Biochemist: Which surface does this 88-residue minibinder cover on its target, a tetratricopeptide repeat-containing protein from Streptomyces?

The target sequence: MQLGRLDLAERTLRGALGQVALAEGQSFRRRGVVLANLAAIGVKRKDPEQVVAYGRQALHLAQESSSGYVVRRLQALRADFGGLAHDVRVAELDAEIDALSATHREG

The starting binder: SPFDEPETPEEALDTLYIFVNPKNKEATLKLFEIVLEFLKKKPDIEILKDMINFMKEFIKDEVKDKELKKELKKILKKVKKFYKKVSN

In silico complex, binder last:
């Protein structure tokens, strides 16, 4: 269940995303984590389009929920951006995550 | 990575988020027990707290089967008990 597994991982995560879309509740924690992991696959692929597409969805969920858990997972994603942060769309996402984290972190 | 054999408490918890399937009762219960057993060997207070919160959300939002809810609530009690033990 390891190597060459990004495609399998993506299919599994998209399956999980489909499950929560059919649930009667919002499942904010699971949905946010699944989206963050889909963005992380984009990071491993060095694919800024995938990072931004799923990262923005996770960010939107973090803004809608009062849970800081999704925010913490998005912060972990930022650590791995590296050269991807030179892409203007990824840089914008990075700044938005940072801004959201500042409003939730000052404890 | 949660797609590899987990090495950290966070990776173990992520296997729940990624692989749980509420339509497969036996596999779901087994996955939660496996993750709890991992966390008993490598406890992490924040990850146990996150698992408790996930289980409450999952039972409420995704589980329709009454027998699965009942069994998951039993596991949740085990997780809460272990969390309390580790937090002392």
């Amino acid at each position: 269940m390891q190597l060459g597994r990004l495609d399998l991982a993506e299919r599994t995560l998209r399956g999980a995303l489909g499950q929560v879309a059919l649930a009667e509740g919002q499942s904010f924690r699971r949905r946010g984590v699944v989206l963050a992991n889909l963005a992380a696959i984009g990071v491993k692929r060095k694919d800024p389009e995938q990072v931004v597409a799923y990262g923005r969805q996770a960010l939107h969920l973090a803004q809608e929920s009062s849970s800081g858990y999704v925010v913490r997972r998005l912060q972990a994603l930022r650590a791995d951006f590296g050269g991807l942060a030179h892409d203007v769309r990824v840089a914008e996402l990075d700044a938005e995550i940072d801004a959201l984290s500042a409003t939730h972190r000052e404890g | 990575s949660p797609f590899d054999e987990p090495e950290t408490p966070e990776e173990a918890l992520d296997t729940l988020y990624i692989f749980v399937n509420p339509k497969n009762k036996e596999a779901t219960l087994k996955l939660f027990e496996i993750v709890l057993e991992f966390l008993k060997k490598k406890p992490d207070i924040e990850i146990l707290k996150d698992m408790i919160n996930f289980m409450k959300e999952f039972i409420k939002d995704e589980v329709k089967d009454k027998e699965l809810k009942k069994e998951l609530k039993k596991i949740l009690k085990k997780v809460k008990k272990f969390y309390k033990k580790v937090s002392n």

Structural biologist: It covers a mostly helical surface and the target's loop from A23 to S27. There the target presents arginines R29, R30, R72 and R73 alongside L13, V33 and Y69. All structures and outcomes here are computed rather than measured, with each mutation's effect inferred from how a structure prediction rates the interface. Each step is compared with the baseline, the best design so far.

Biochemist: What's your best estimate: does D14→E strengthen, weaken or preserve binding?

Structural biologist: Preserves it, by this prediction. In the binder's first helix, D14 forms a salt bridge with target R73. The longer glutamate keeps that and reaches target V33 and N37, with no evident benefit. The baseline stays.

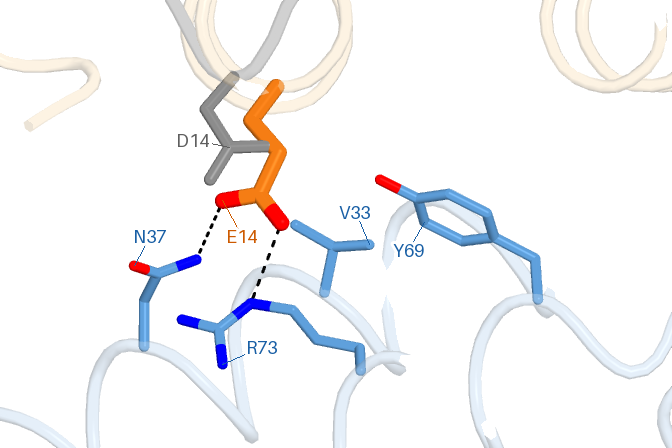
D14→E beside target V33, N37, Y69 and R73, with the old side chain gray, the new one orange and target residues blue. In every panel, a dashed line is a polar contact in that particular model; a bond that most other predictions lack is treated as absent in the text.

Biochemist: Does F19→L make the binder less effective?

Structural biologist: No, it's predicted to be about equally effective. F19 rests against target T12, which leucine only grazes. Binder F3 also loses its contacts while E10 and I47 meet target Y69, perhaps compensating. F19 stays.

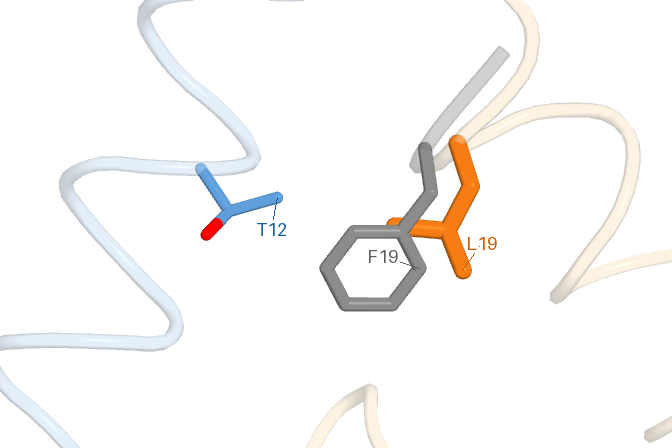
F19→L beside target T12.

Biochemist: Would I regret ordering I18→Y with D61→T?

Structural biologist: Probably; predicted binding gets far worse. Binder I18 lies against target L13, and D61, in the third helix, hydrogen-bonds to the target loop's backbone. The variant can't be placed reliably, and neither mutation can be singled out.

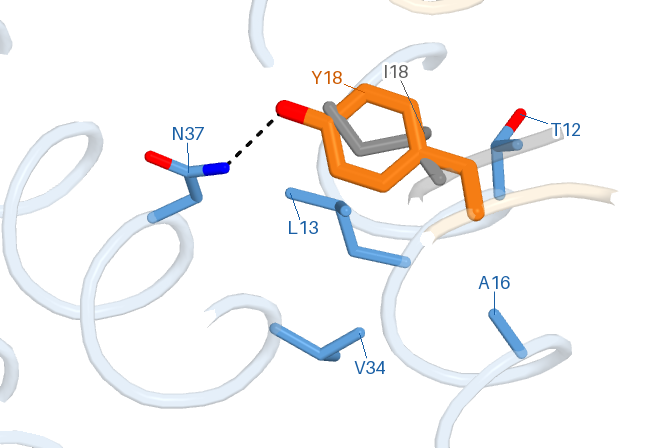
I18→Y near target T12, L13, A16, V34 and N37.

Biochemist: How do you estimate E62→F affects binding?

Structural biologist: Weakens it, as modelled. Binder E62 pairs with target R30, whereas phenylalanine lies along the target loop from E24 to S27. That packing apparently can't replace the charge pair.

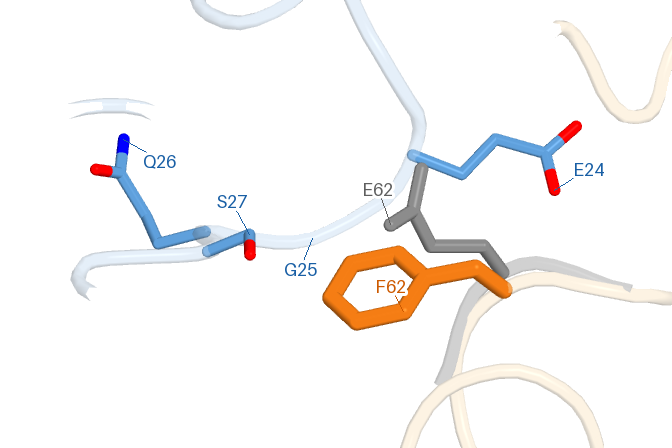
E62→F against target E24 to S27, with the old binder laid onto the new pose.

Biochemist: Does D14→T render binding less effective?

Structural biologist: No, about equally effective in the prediction. Threonine trades the salt bridge with target R73 for a hydrogen bond to target Y69, so the charge seems dispensable here. The baseline keeps D14.

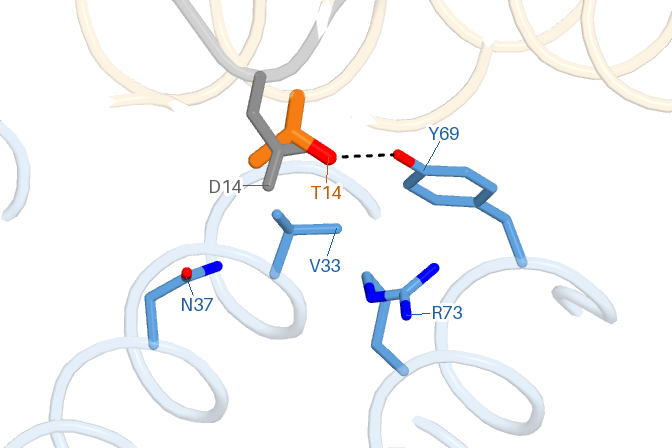
D14→T among target V33, N37, Y69 and R73.

Biochemist: Is D14→A with E57→V an order I'd regret?

Structural biologist: Probably; computed binding is far worse, with no dependable arrangement to inspect. Alanine can't pair with target R73, and valine lacks the carboxylate that binder E57 offers to the backbone of target R29. Either loss could matter.

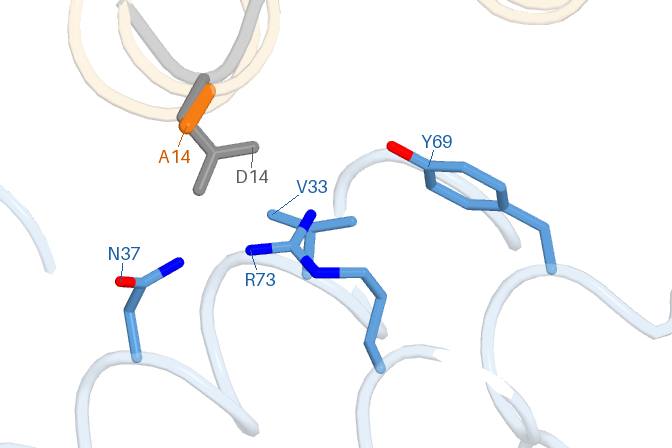
D14→A near target V33, N37, Y69 and R73, with the variant laid onto the earlier design's pose.

Biochemist: Would D61→R strengthen, weaken or preserve binding?

Structural biologist: Probably weaken it, by this prediction. Arginine touches target G25 and Q26 but gives up aspartate's hydrogen bonds to the loop. A short acceptor may suit that backbone better.

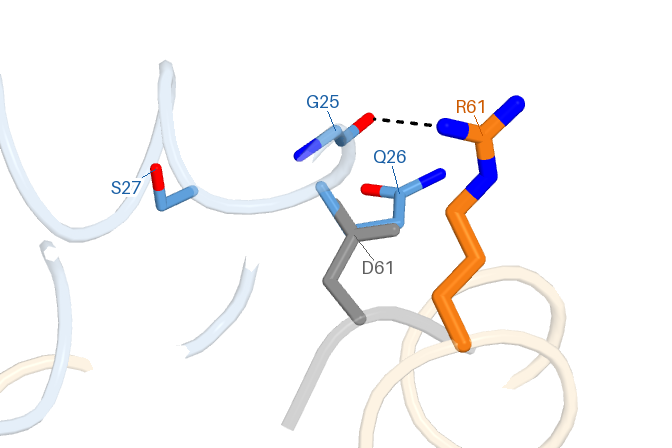
D61→R beside target G25, Q26 and S27.

Biochemist: Is the binder less effective with L13→W and Y17→R?

Structural biologist: Yes, it's expected to be far less effective. Binder L13 only brushes target Y69, but Y17 nestles among target R29, R30, V33 and Y69. Arginine there might be repelled, or tryptophan might crowd the interface; no trustworthy complex emerges to tell us which.

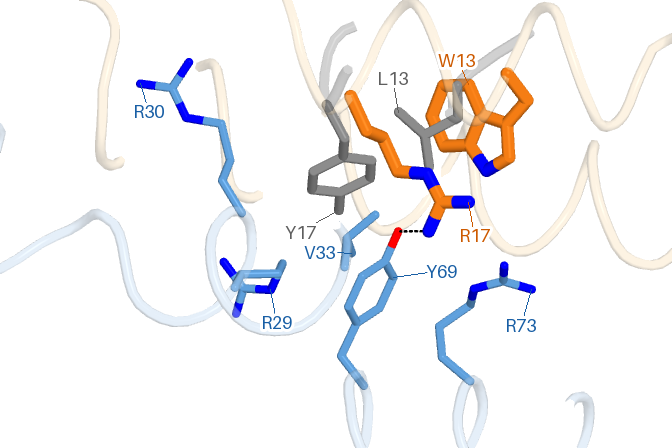
Y17→R and L13→W near target R29, R30, V33, Y69 and R73.

Biochemist: Would I be sorry I ordered E62→W?

Structural biologist: Probably; predicted binding falls steeply, and the binder's placement becomes uncertain. Like phenylalanine, tryptophan can't form the salt bridge with target R30, and its greater bulk may be harder to fit.

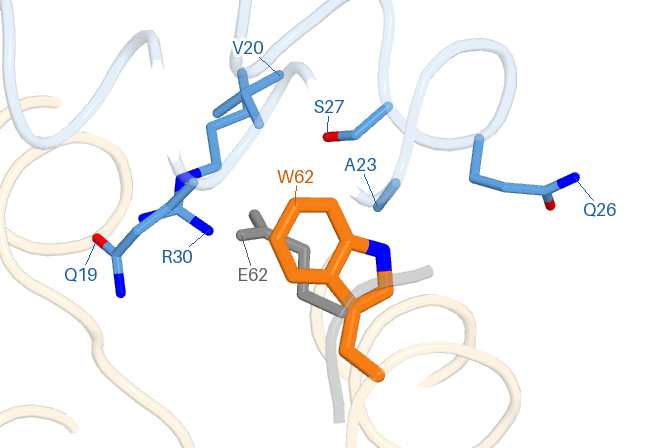
E62→W near target Q19, V20, A23, Q26, S27 and R30.

Biochemist: What's your estimate for D4→T with D14→Y?

Structural biologist: Much weaker predicted binding, without a reliable pose. Binder D4 sits in a loop with no lasting target contact. Since threonine is tolerated at binder position 14, I suspect tyrosine's size more than the lost pairing with target R73, but the two mutations aren't separated.

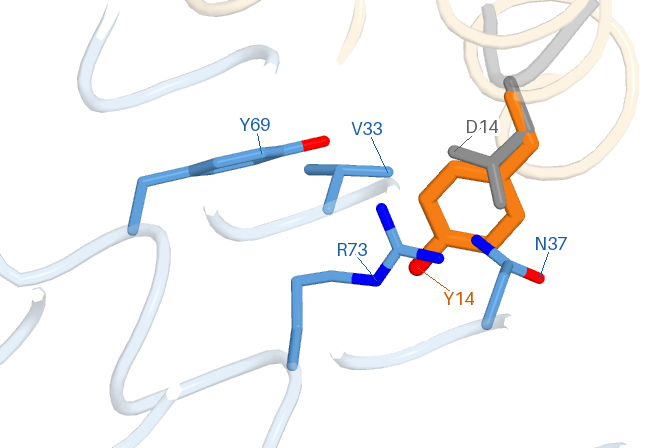
D14→Y near target V33, N37, Y69 and R73, with the variant laid onto the earlier design's pose.

Biochemist: Does D50→V leave the binder less effective?

Structural biologist: No, about equally effective, as modelled. In the third helix, valine keeps aspartate's packing against target Y69 and drops the salt bridge with target R72, which appears expendable. The starting design remains the baseline.

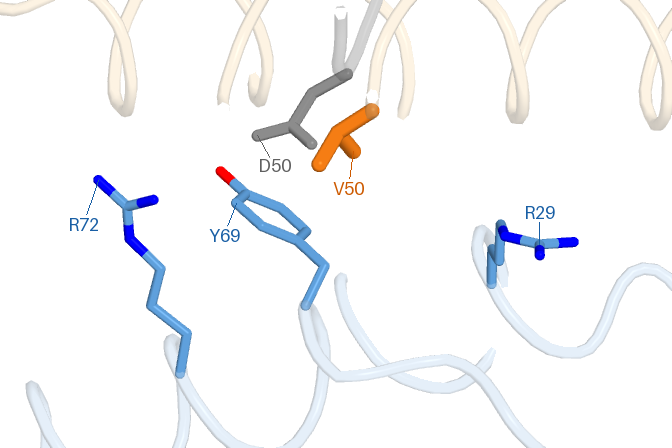
D50→V beside target R29, Y69 and R72.

Biochemist: Is M55→I something I'd regret ordering?

Structural biologist: No, it improves predicted binding and becomes the baseline. Neither side chain at this third-helix position steadily touches the target. Elsewhere, binder V20 gains contact with target R30, and binder E62 with target A23. Those contacts also appear with D14→E without benefit, so they don't explain the gain alone.

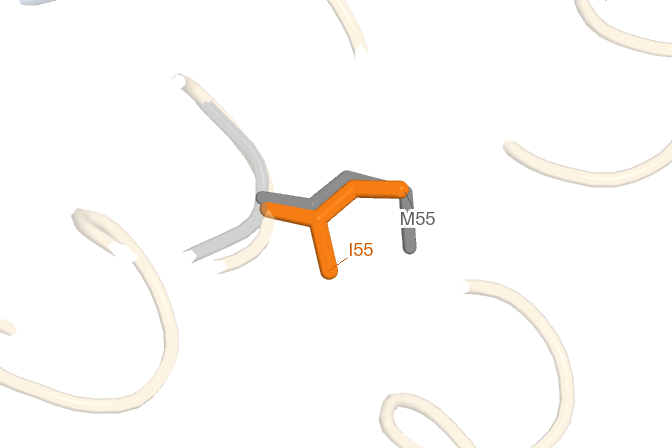
M55→I, with no target residue close enough to be drawn.

Biochemist: On that baseline, does N53→D strengthen, weaken or preserve binding?

Structural biologist: Strengthens it, by this prediction. Asparagine already leans on target R29; aspartate keeps the shape and adds a salt bridge. That plausibly explains the gain, even as binder D50 lets go of target R72. The baseline now carries M55→I and N53→D.

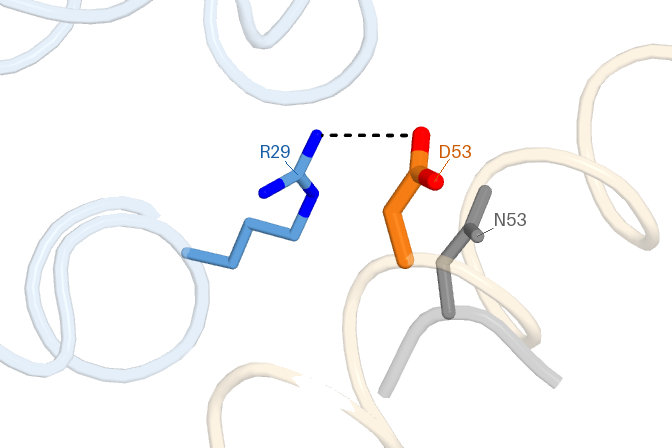
N53→D beside target R29.

Biochemist: Do D50→E and E62→K together make it less effective?

Structural biologist: Yes, less effective in the prediction. Binder position 50 keeps its contacts, which now include target R29. Lysine at 62 loses the salt bridge with target R30, and binder D53 loses target R29. Charge reversal beside an arginine is my suspect, though it isn't tested alone.

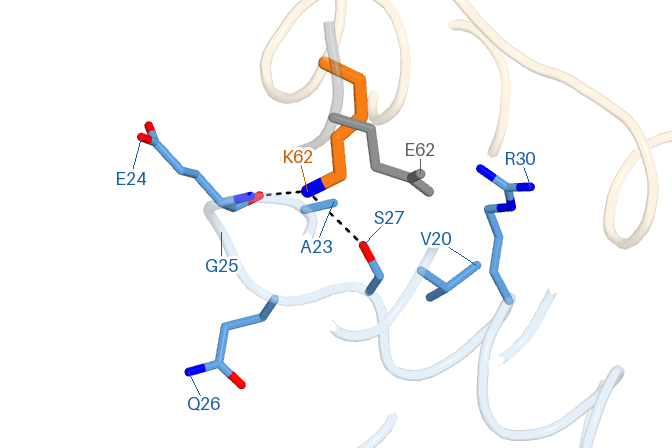
E62→K near target V20, A23 to S27, and R30.

Biochemist: Would I regret D44→N with D61→E?

Structural biologist: Probably; computed binding gets far worse. Binder D44, in a loop, pairs with target R72, while asparagine makes no steady contact. Glutamate at 61 still reaches the target loop but loses the backbone hydrogen bond with G25, and binder E57 loses its bond to target R29's backbone. Either mutation could be responsible.

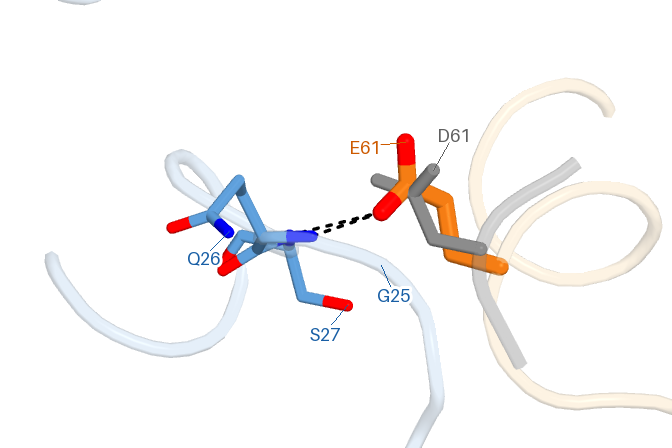
D61→E beside target G25, Q26 and S27.

Biochemist: Could you estimate what V35→Q with F54→M does to binding?

Structural biologist: Strengthens it, as computed, so both join the baseline. Position 35, in the binder's second helix, has no steady target contact either way, and methionine gives up F54's packing against target R29 and R30. Binder P22 now meets target Q19, and binder E57 bonds to target R30's backbone, while other contacts disappear. The binder may settle differently, but neither mutation earns the credit alone.

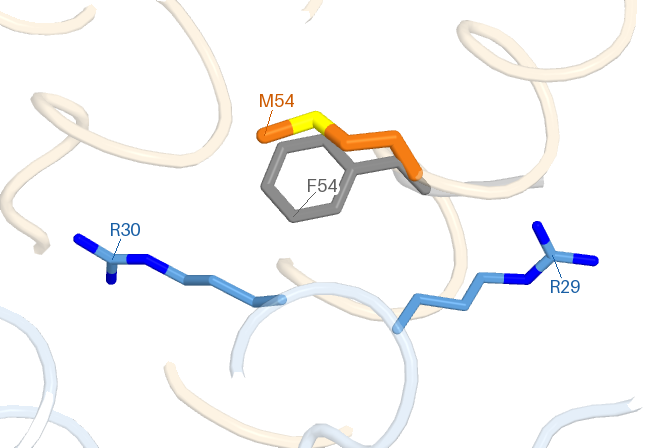
F54→M near target R29 and R30.

Biochemist: Does I18→E render the binder less effective?

Structural biologist: Yes, far less, by this prediction. Glutamate still touches target L13, but the backbone hydrogen bond to target R30 goes, as do binder D14's hydrogen bonds to target N37 and Y69. Burying a charge against leucine is probably costly. I18 stays.

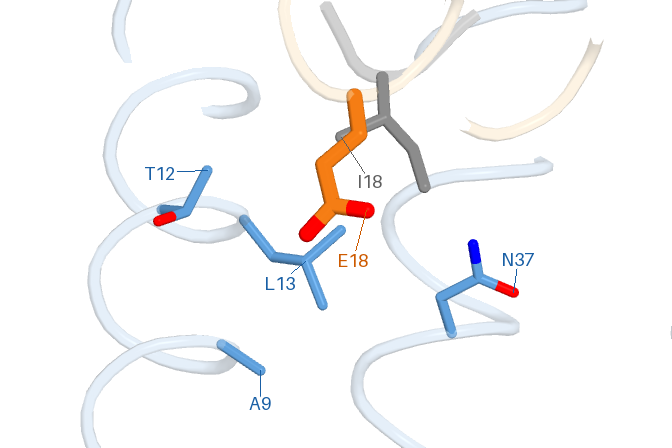
I18→E near target A9, T12, L13 and N37.

Biochemist: Which design comes out best overall?

Structural biologist: The one carrying V35→Q, N53→D, F54→M and M55→I. Its predicted binding is far better than the start's, with a confidently modelled interface.

Its sequence: SPFDEPETPEEALDTLYIFVNPKNKEATLKLFEIQLEFLKKKPDIEILKDMIDMIKEFIKDEVKDKELKKELKKILKKVKKFYKKVSN

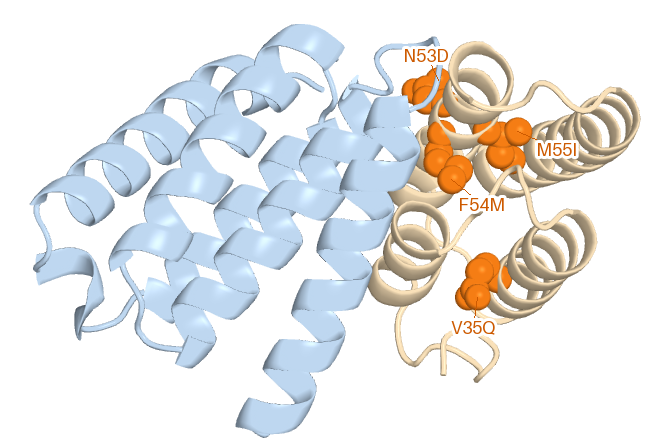
The whole final complex, with the target pale blue, the binder pale orange and side chains that differ from the start as orange spheres.

Biochemist: So what does this target want from a binder?

Structural biologist: The predictions favor acidic side chains facing its arginines, particularly binder D53 at target R29 and binder E62 at target R30. They also favor keeping binder E57 and the short D61, which hydrogen-bond to the target's backbone in and just beyond its loop. In the binder's first helix, aromatic Y17 and nonpolar I18 supply packing, though Y17 is never changed alone. Binder I55, and Q35 with M54, seem to help indirectly.

There is latitude at binder position 14 for glutamate or threonine, at 19 for leucine and, in the starting design, at 50 for valine. The predictions argue against an aromatic at 62, an acid at 18 and probably arginine at 61. Paired mutations also cast doubt on positive charge at 17 or 62 and on tyrosine at 14 or 18.